User: A phenylalanine sits in a helix near the end of this target, a protein-disulfide reductase from Pentapetalae, possibly one domain of it. How does a nanobody engage it?

Target: MANVEVDCDSHDLISLLSFEERDFLVRNNGDQLKISNLSGKTVGLYFSGSWCGPCCHFTPTLVEVYEELLPKGDFEVVFISSDINDESFNGYFAKMPWLAVPFTDSETQKRLKNLFKVRGIPHLVILDPNGKVLTNDGKSSAATLESCLRLEFFG

Starting nanobody: QVQLVETGGGLVQAGGSLRLSCVASGGTSRIRAIGWFRQAPGKERDFVAGIIFRLGKTYYQDSVKGRFTISRDNAKNTVYLQMNSLKPEDTAVYYCKADVQSEYNRHDYYDVWGRGTLVTVSS

Computed backbone of the complex, before any changes:
Amino acid sequence: MANVEVDCDSHDLISLLSFEERDFLVRNNGDQLKISNLSGKTVGLYFSGSWCGPCCHFTPTLVEVYEELLPKGDFEVVFISSDINDESFNGYFAKMPWLAVPFTDSETQKRLKNLFKVRGIPHLVILDPNGKVLTNDGKSSAATLESCLRLEFFG
Amino acid sequence: QVQLVETGGGLVQAGGSLRLSCVASGGTSRIRAIGWFRQAPGKERDFVAGIIFRLGKTYYQDSVKGRFTISRDNAKNTVYLQMNSLKPEDTAVYYCKADVQSEYNRHDYYDVWGRGTLVTVSS
């Protein structure tokens, strides 16, 4: 078995999320944000797709949690799309208040799925401010969210 | 400005019940969550139960699940901890804590603690 980069590994966000000259993520209005601006934040990597029924049910829940956690300033989400075309990506991303890997960067999308062993969607990976994987187990994305909420409000 | 007062502590025999109250005043619209914590002699303050106001979600430490229930009466600005099937190991000073949004910067939050109420469970 190859060496598995799993829950205990630390990741450098710039290396993780960039490709070639691209050093930014996008908002759904087209704005670009430098990946370095995520430094010091807890980051959720959200693997999802518009064609996925469970994803469509989960995304509104993640939005509610995001809006509760965002005012503390230390939480961000990055959408990694499994959509098959730009139109589907943009339509689905319009519902998300956070960031995404640009749809045109299919290499980063593939690499991240392989790195975190994403076998189905929705899938949510949580990285702490140092890039250490806090969760990437076989638990549902809902259980991951409940853990984040409990820790954030109550320790 | 936000203030919390705990009441309802006392002496009770094992197997008994108590209801603690955490009454909030002063800027209560800025409170996002209230949690109950307890500190036994010689130990660190531990989380017991919590409620997030906007989401209505409740959380419990494993050792109290099924015995303790947290609830909120918004009209009275009060959060309750119903404690049933009490055990001697539940003996502690119980504190409530509020997660409060700052008046000055809506991205700043701070904790407000109550003074505590003693719960003693005798065998």

Reply: With both chains numbered sequentially, rather than by an antibody scheme, that is Phe153. It joins Phe154 and Leu149 in a hydrophobic patch, covered by the nanobody's CDR loops and framework. Nearby lie the target's Glu68, Pro71, Lys72, Glu146 and Arg150. All structures and binding effects here are computed estimates that only experiments could confirm.

User: The starting design is the reference. What happens with tryptophan in place of its Ala33 and leucine in place of Tyr109?

Reply: The pair is predicted to be harmful. Ala33 in CDR1 rests against the target's Phe153 and Phe154, and Tyr109 in CDR3 against its Pro71. The variant has no reliable pose. Tryptophan may crowd the phenylalanines, but the trial cannot separate the changes.

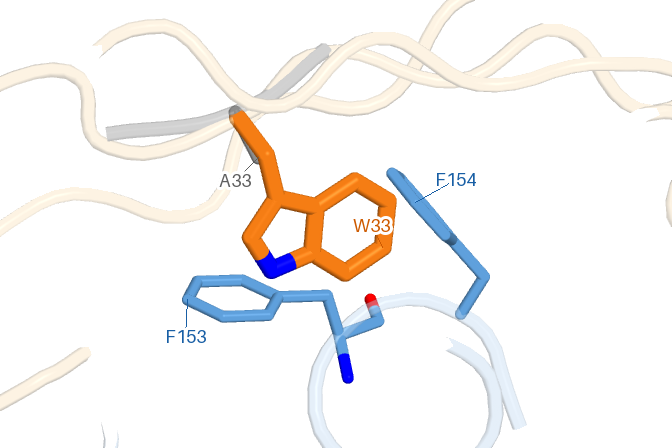
Tryptophan in place of Ala33, overlaid on the earlier pose by Phe153 and Phe154, with the old side chain gray, the new orange and the target blue. Dashes in these pictures mark polar contacts in a single prediction; the description keeps to bonds found in a majority of the models.

User: And tryptophan in place of Ile34, with leucine in place of Lys57?

Reply: That is inferior by the score, and its placement is uncertain. Ile34 only grazes the target's Phe154, while Lys57 in CDR2 touches its Leu149 and forms a salt bridge with its Glu146. Leucine cannot pair charges, though tryptophan's bulk could equally be responsible.

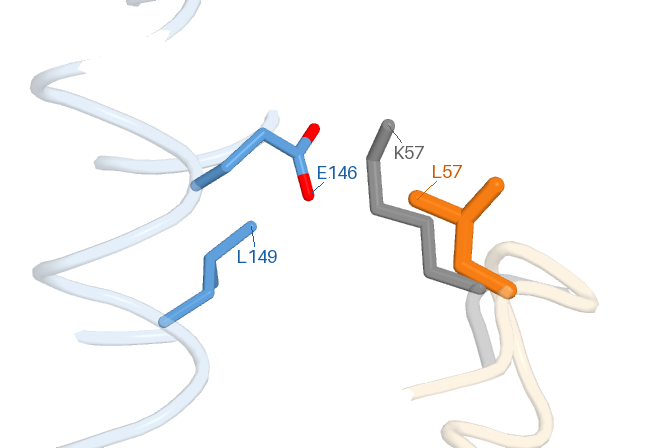
Leucine in place of Lys57, overlaid on the earlier pose by Glu146 and Leu149.

User: What about glutamine in place of Asp99?

Reply: By the model, it is less likely to bind. Asp99 in CDR3 lies against the target's Phe153 and pairs with its Lys72. Glutamine is neutral and longer, and may fit poorly, but no dependable pose shows why.

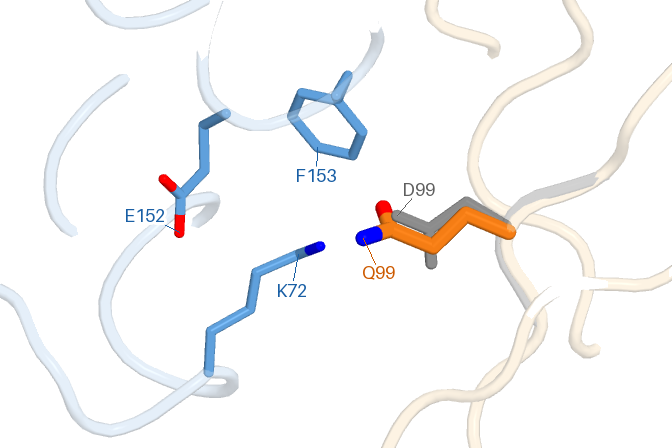
Glutamine in place of Asp99, overlaid on the earlier pose by Lys72, Glu152 and Phe153.

User: Phenylalanine in place of Gly35, and glutamate in place of Tyr109?

Reply: Together they are predicted to be harmful, leaving the binding mode unresolved. Gly35 just reaches the target's Phe154, so a ring may lack room. Glutamate also puts a charge where tyrosine meets the target's nonpolar Pro71. Either could matter.

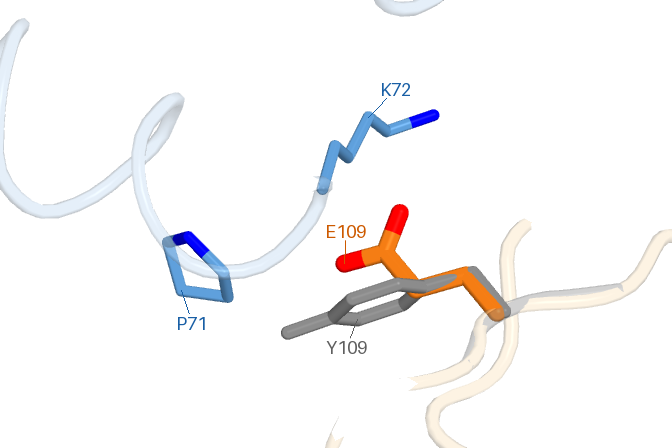
Glutamate in place of Tyr109, overlaid on the earlier pose by Pro71 and Lys72.

User: Asparagine in place of Asp99, and serine in place of Tyr109?

Reply: This variant is superior by the score and becomes the reference. Asn99 keeps the target's Phe153 but gives up the Lys72 salt bridge, and Ser109 has no stable contact. Elsewhere, the nanobody's Arg32 gains a salt bridge to Glu68, its Leu55 meets Glu64, and its His107 meets Leu70. The interface seems to resettle, though neither change can be credited alone. Since the Lys72 bridge is dispensable here, glutamine's trouble may be its length.

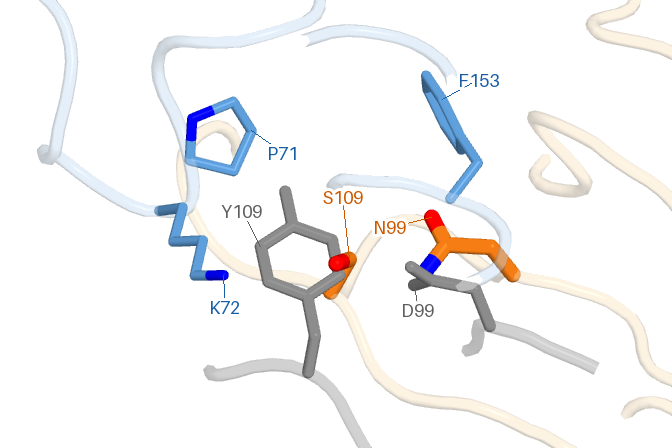
Asparagine in place of Asp99 and serine in place of Tyr109, near Pro71, Lys72 and Phe153.

User: How does leucine in place of Gln101 fare?

Reply: It is predicted to be helpful and is carried forward. Gln101 in CDR3 has no lasting contact, whereas leucine settles against the target's Pro71, plausibly because both are nonpolar. The backbone of the nanobody's Tyr60 also regains a hydrogen bond to the target's Arg150.

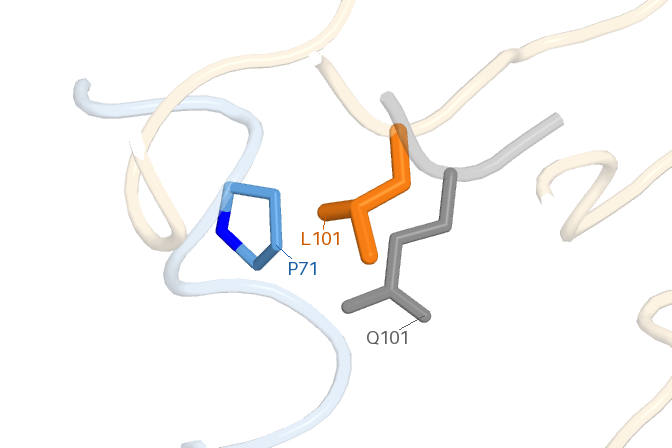
Leucine in place of Gln101, near Pro71.

User: Valine in place of Ile52, with proline in place of Arg106?

Reply: The score rates this inferior. Ile52 in CDR2 spans the target's Glu68, Leu149, Phe153 and Phe154; valine, one carbon smaller, loses Leu149. Nanobody position 106 only brushes Pro71 either way. Thinner packing is a plausible cause, though proline may also constrain CDR3.

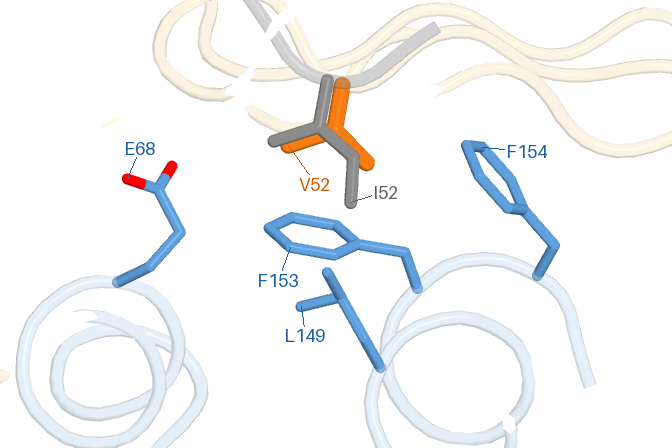
Valine in place of Ile52, near Glu68, Leu149, Phe153 and Phe154.

User: Tyrosine in place of His107?

Reply: The model finds it more likely to bind, so it becomes the reference. Both CDR3 rings lie against the target's Leu70. Tyrosine may cover it better, but no new contact explains the gain.

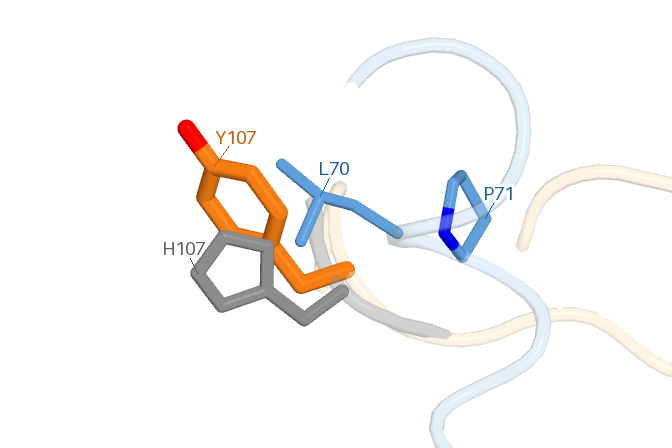
Tyrosine in place of His107, near Leu70 and Pro71.

User: What does phenylalanine in place of Ala33 do?

Reply: It is predicted to be very harmful. Alanine's methyl group nestles against the target's Phe153 and Phe154, while the variant finds no convincing pose. Taken with the tryptophan trial, this suggests there is no space for a ring.

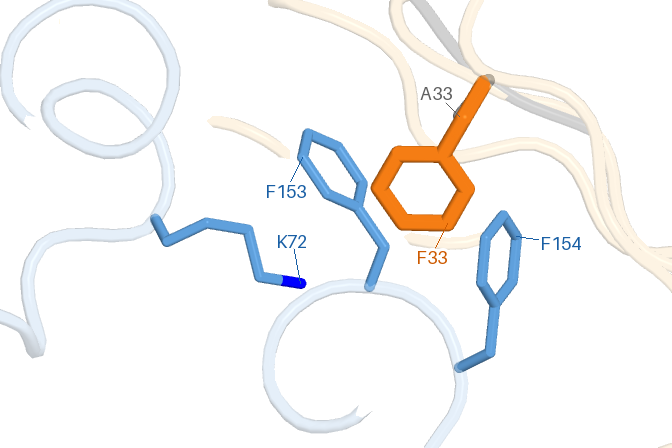
Phenylalanine in place of Ala33, overlaid on the earlier pose by Lys72, Phe153 and Phe154.

User: Threonine in place of Ile34, and isoleucine in place of Thr58?

Reply: The pair is superior by the score, and both enter the reference. Nanobody position 34 still only skims the target's Phe154, position 58 in CDR2 makes no consistent contact before or after, and Lys57 loses its touch on the target's Leu149. The contacts do not explain this result.

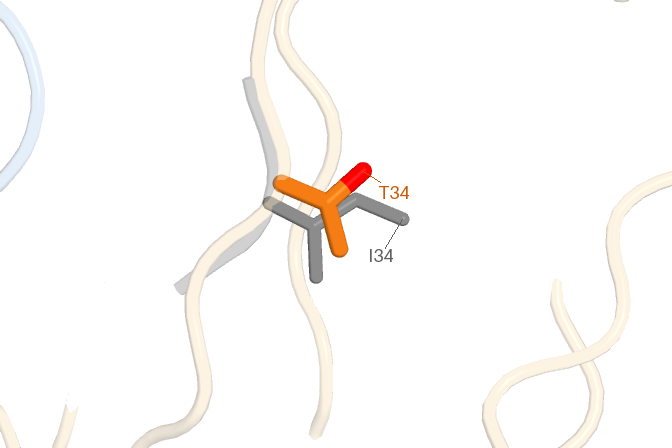
Threonine in place of Ile34, with no target residue close enough to draw.

User: Histidine in place of Arg32, with tryptophan in place of Tyr107?

Reply: This is far less likely to bind, by the model, and has no trustworthy pose. Arg32 in CDR1 engages the target's Glu68 by both a salt bridge and a hydrogen bond to its backbone, and touches its Pro71 and Phe153. Shorter, mostly neutral histidine probably cannot do all that, but tryptophan might also crowd the target's Leu70, where Tyr107 rests.

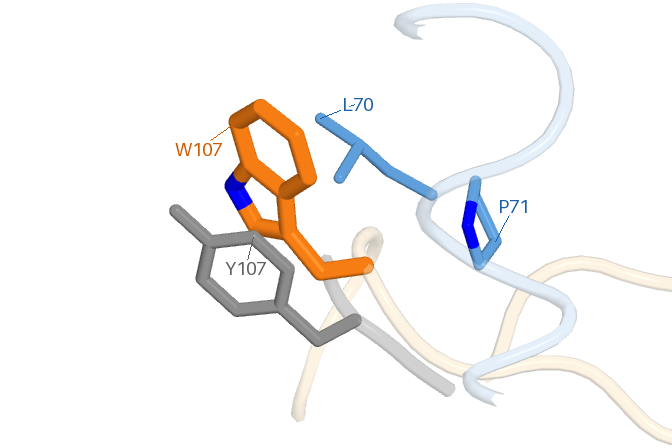
Tryptophan in place of Tyr107, overlaid on the earlier pose by Leu70 and Pro71.

User: Proline in place of Gly50?

Reply: By the score it is far inferior. Gly50 in CDR2 makes only glancing contact with the target's Phe154, and the variant cannot be placed reliably. Proline may distort the nanobody's strand or intrude on that ring.

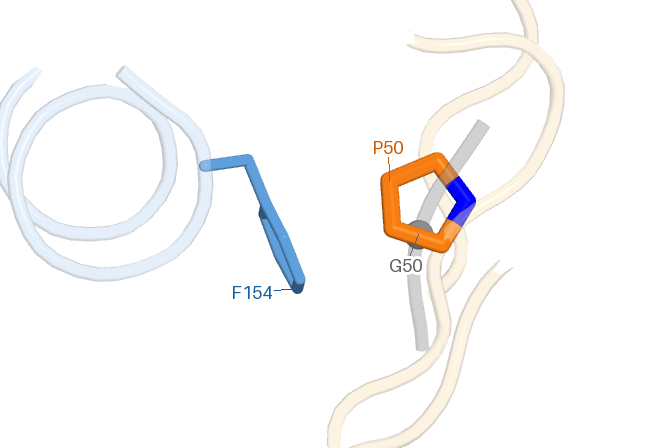
Proline in place of Gly50, near Phe154.

User: Isoleucine in place of Leu55, and proline in place of Ser109?

Reply: The combination is predicted to be strongly harmful, with no clear pose. Leu55 in CDR2 lies against the target's Glu68 and Leu149, and isoleucine branches differently. In the current reference, Ser109 touches the target's Pro71 and hydrogen-bonds to its backbone. Proline lacks serine's hydroxyl and backbone NH, so it could not donate those bonds, although either change may be responsible.

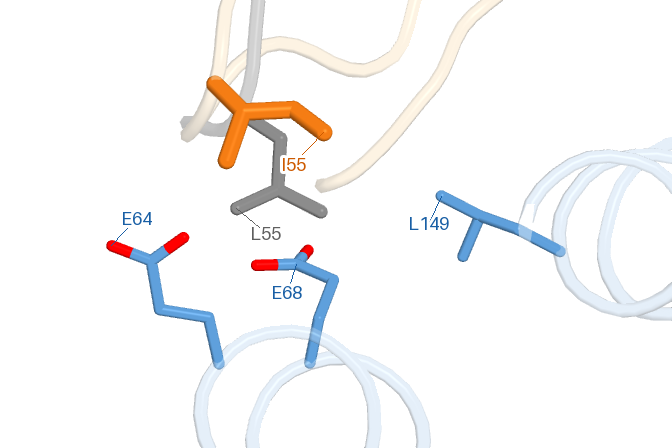
Isoleucine in place of Leu55, overlaid on the earlier pose by Glu64, Glu68 and Leu149.

User: Arginine in place of Asp111?

Reply: The model makes it much less likely to bind. Asp111 in CDR3 sits at the fringe of the target's Lys72. Arginine hydrogen-bonds to the backbone of the target's Glu152, and the nanobody's Lys57 regains Leu149. However, its Ser109 loses the hydrogen bonds to Pro71, and its Arg54 loses one to the backbone of Glu64. A positive charge near Lys72 may shift the loop, costing more than it gains.

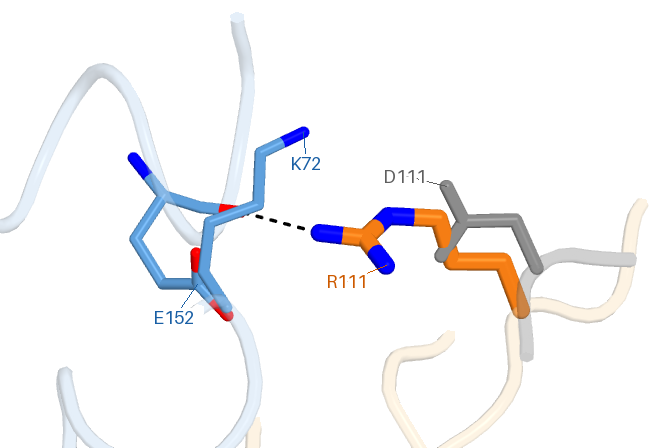
Arginine in place of Asp111, near Lys72 and Glu152.

User: Histidine in place of Tyr107?

Reply: This reversal is predicted to be harmless, ranking about level, and the reference keeps tyrosine. Histidine only grazes the target's Leu70, where tyrosine sits firmly, and brushes its Pro71. The nanobody's Ala33 also loses Phe154. Tyrosine's earlier advantage may therefore be modest or depend on the surrounding sequence.

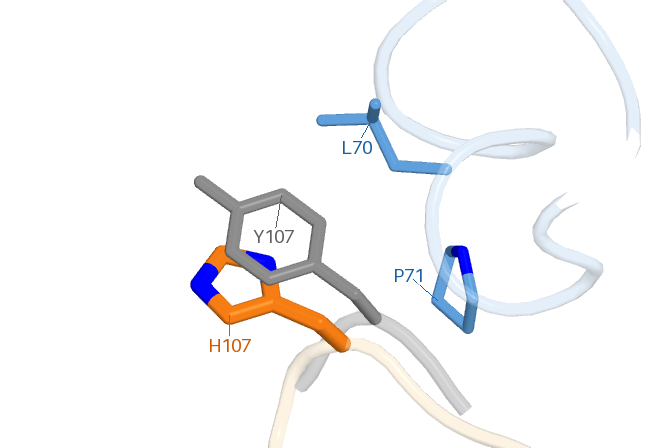
Histidine in place of Tyr107, near Leu70 and Pro71.

User: Which design is best overall?

Reply: The one carrying Thr34, Ile58, Asn99, Leu101, Tyr107 and Ser109. It is far superior to the start by the score, and its interface is predicted with confidence.

Final nanobody: QVQLVETGGGLVQAGGSLRLSCVASGGTSRIRATGWFRQAPGKERDFVAGIIFRLGKIYYQDSVKGRFTISRDNAKNTVYLQMNSLKPEDTAVYYCKANVLSEYNRYDSYDVWGRGTLVTVSS

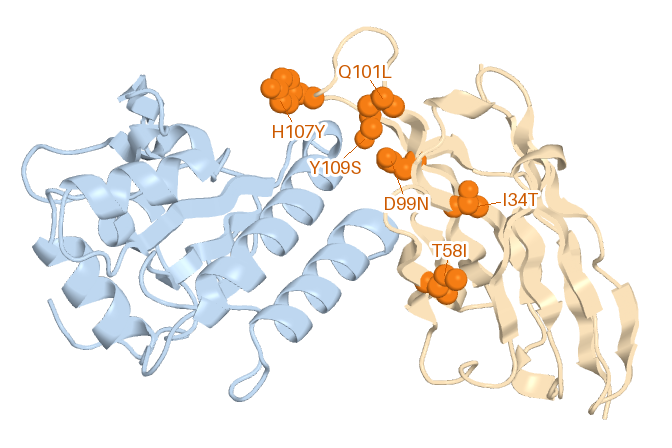
The final complex, with the target pale blue, the nanobody pale orange and the side chains that differ from the start as orange spheres.

User: So what does this target want from a binder?

Reply: The predictions favor a close fit around its Leu149, Phe153 and Phe154: small residues at nanobody positions 33, 35 and 50, aliphatic Ile52 and Leu55, and aromatic Phe37, Phe47 and Tyr59. The nanobody's Asn99 and Lys97 add packing and a hydrogen bond at Phe153.

Around that core, the favored design sets positive Arg32 and Arg54 against the target's Glu68, and Lys57 and Tyr59 against its Glu146. The target's Pro71 suits nonpolar Leu101 and hydrogen-bonding Ser109, while its Leu70 accepts tyrosine or histidine at 107.

The predictions argue against a large ring at nanobody position 33, proline at 50, glutamine at 99 and arginine at 111. Bulk at 34 or 35, valine at 52, proline at 109 and loss of the charges at 32 or 57 are also suspect, though each appears only alongside another change.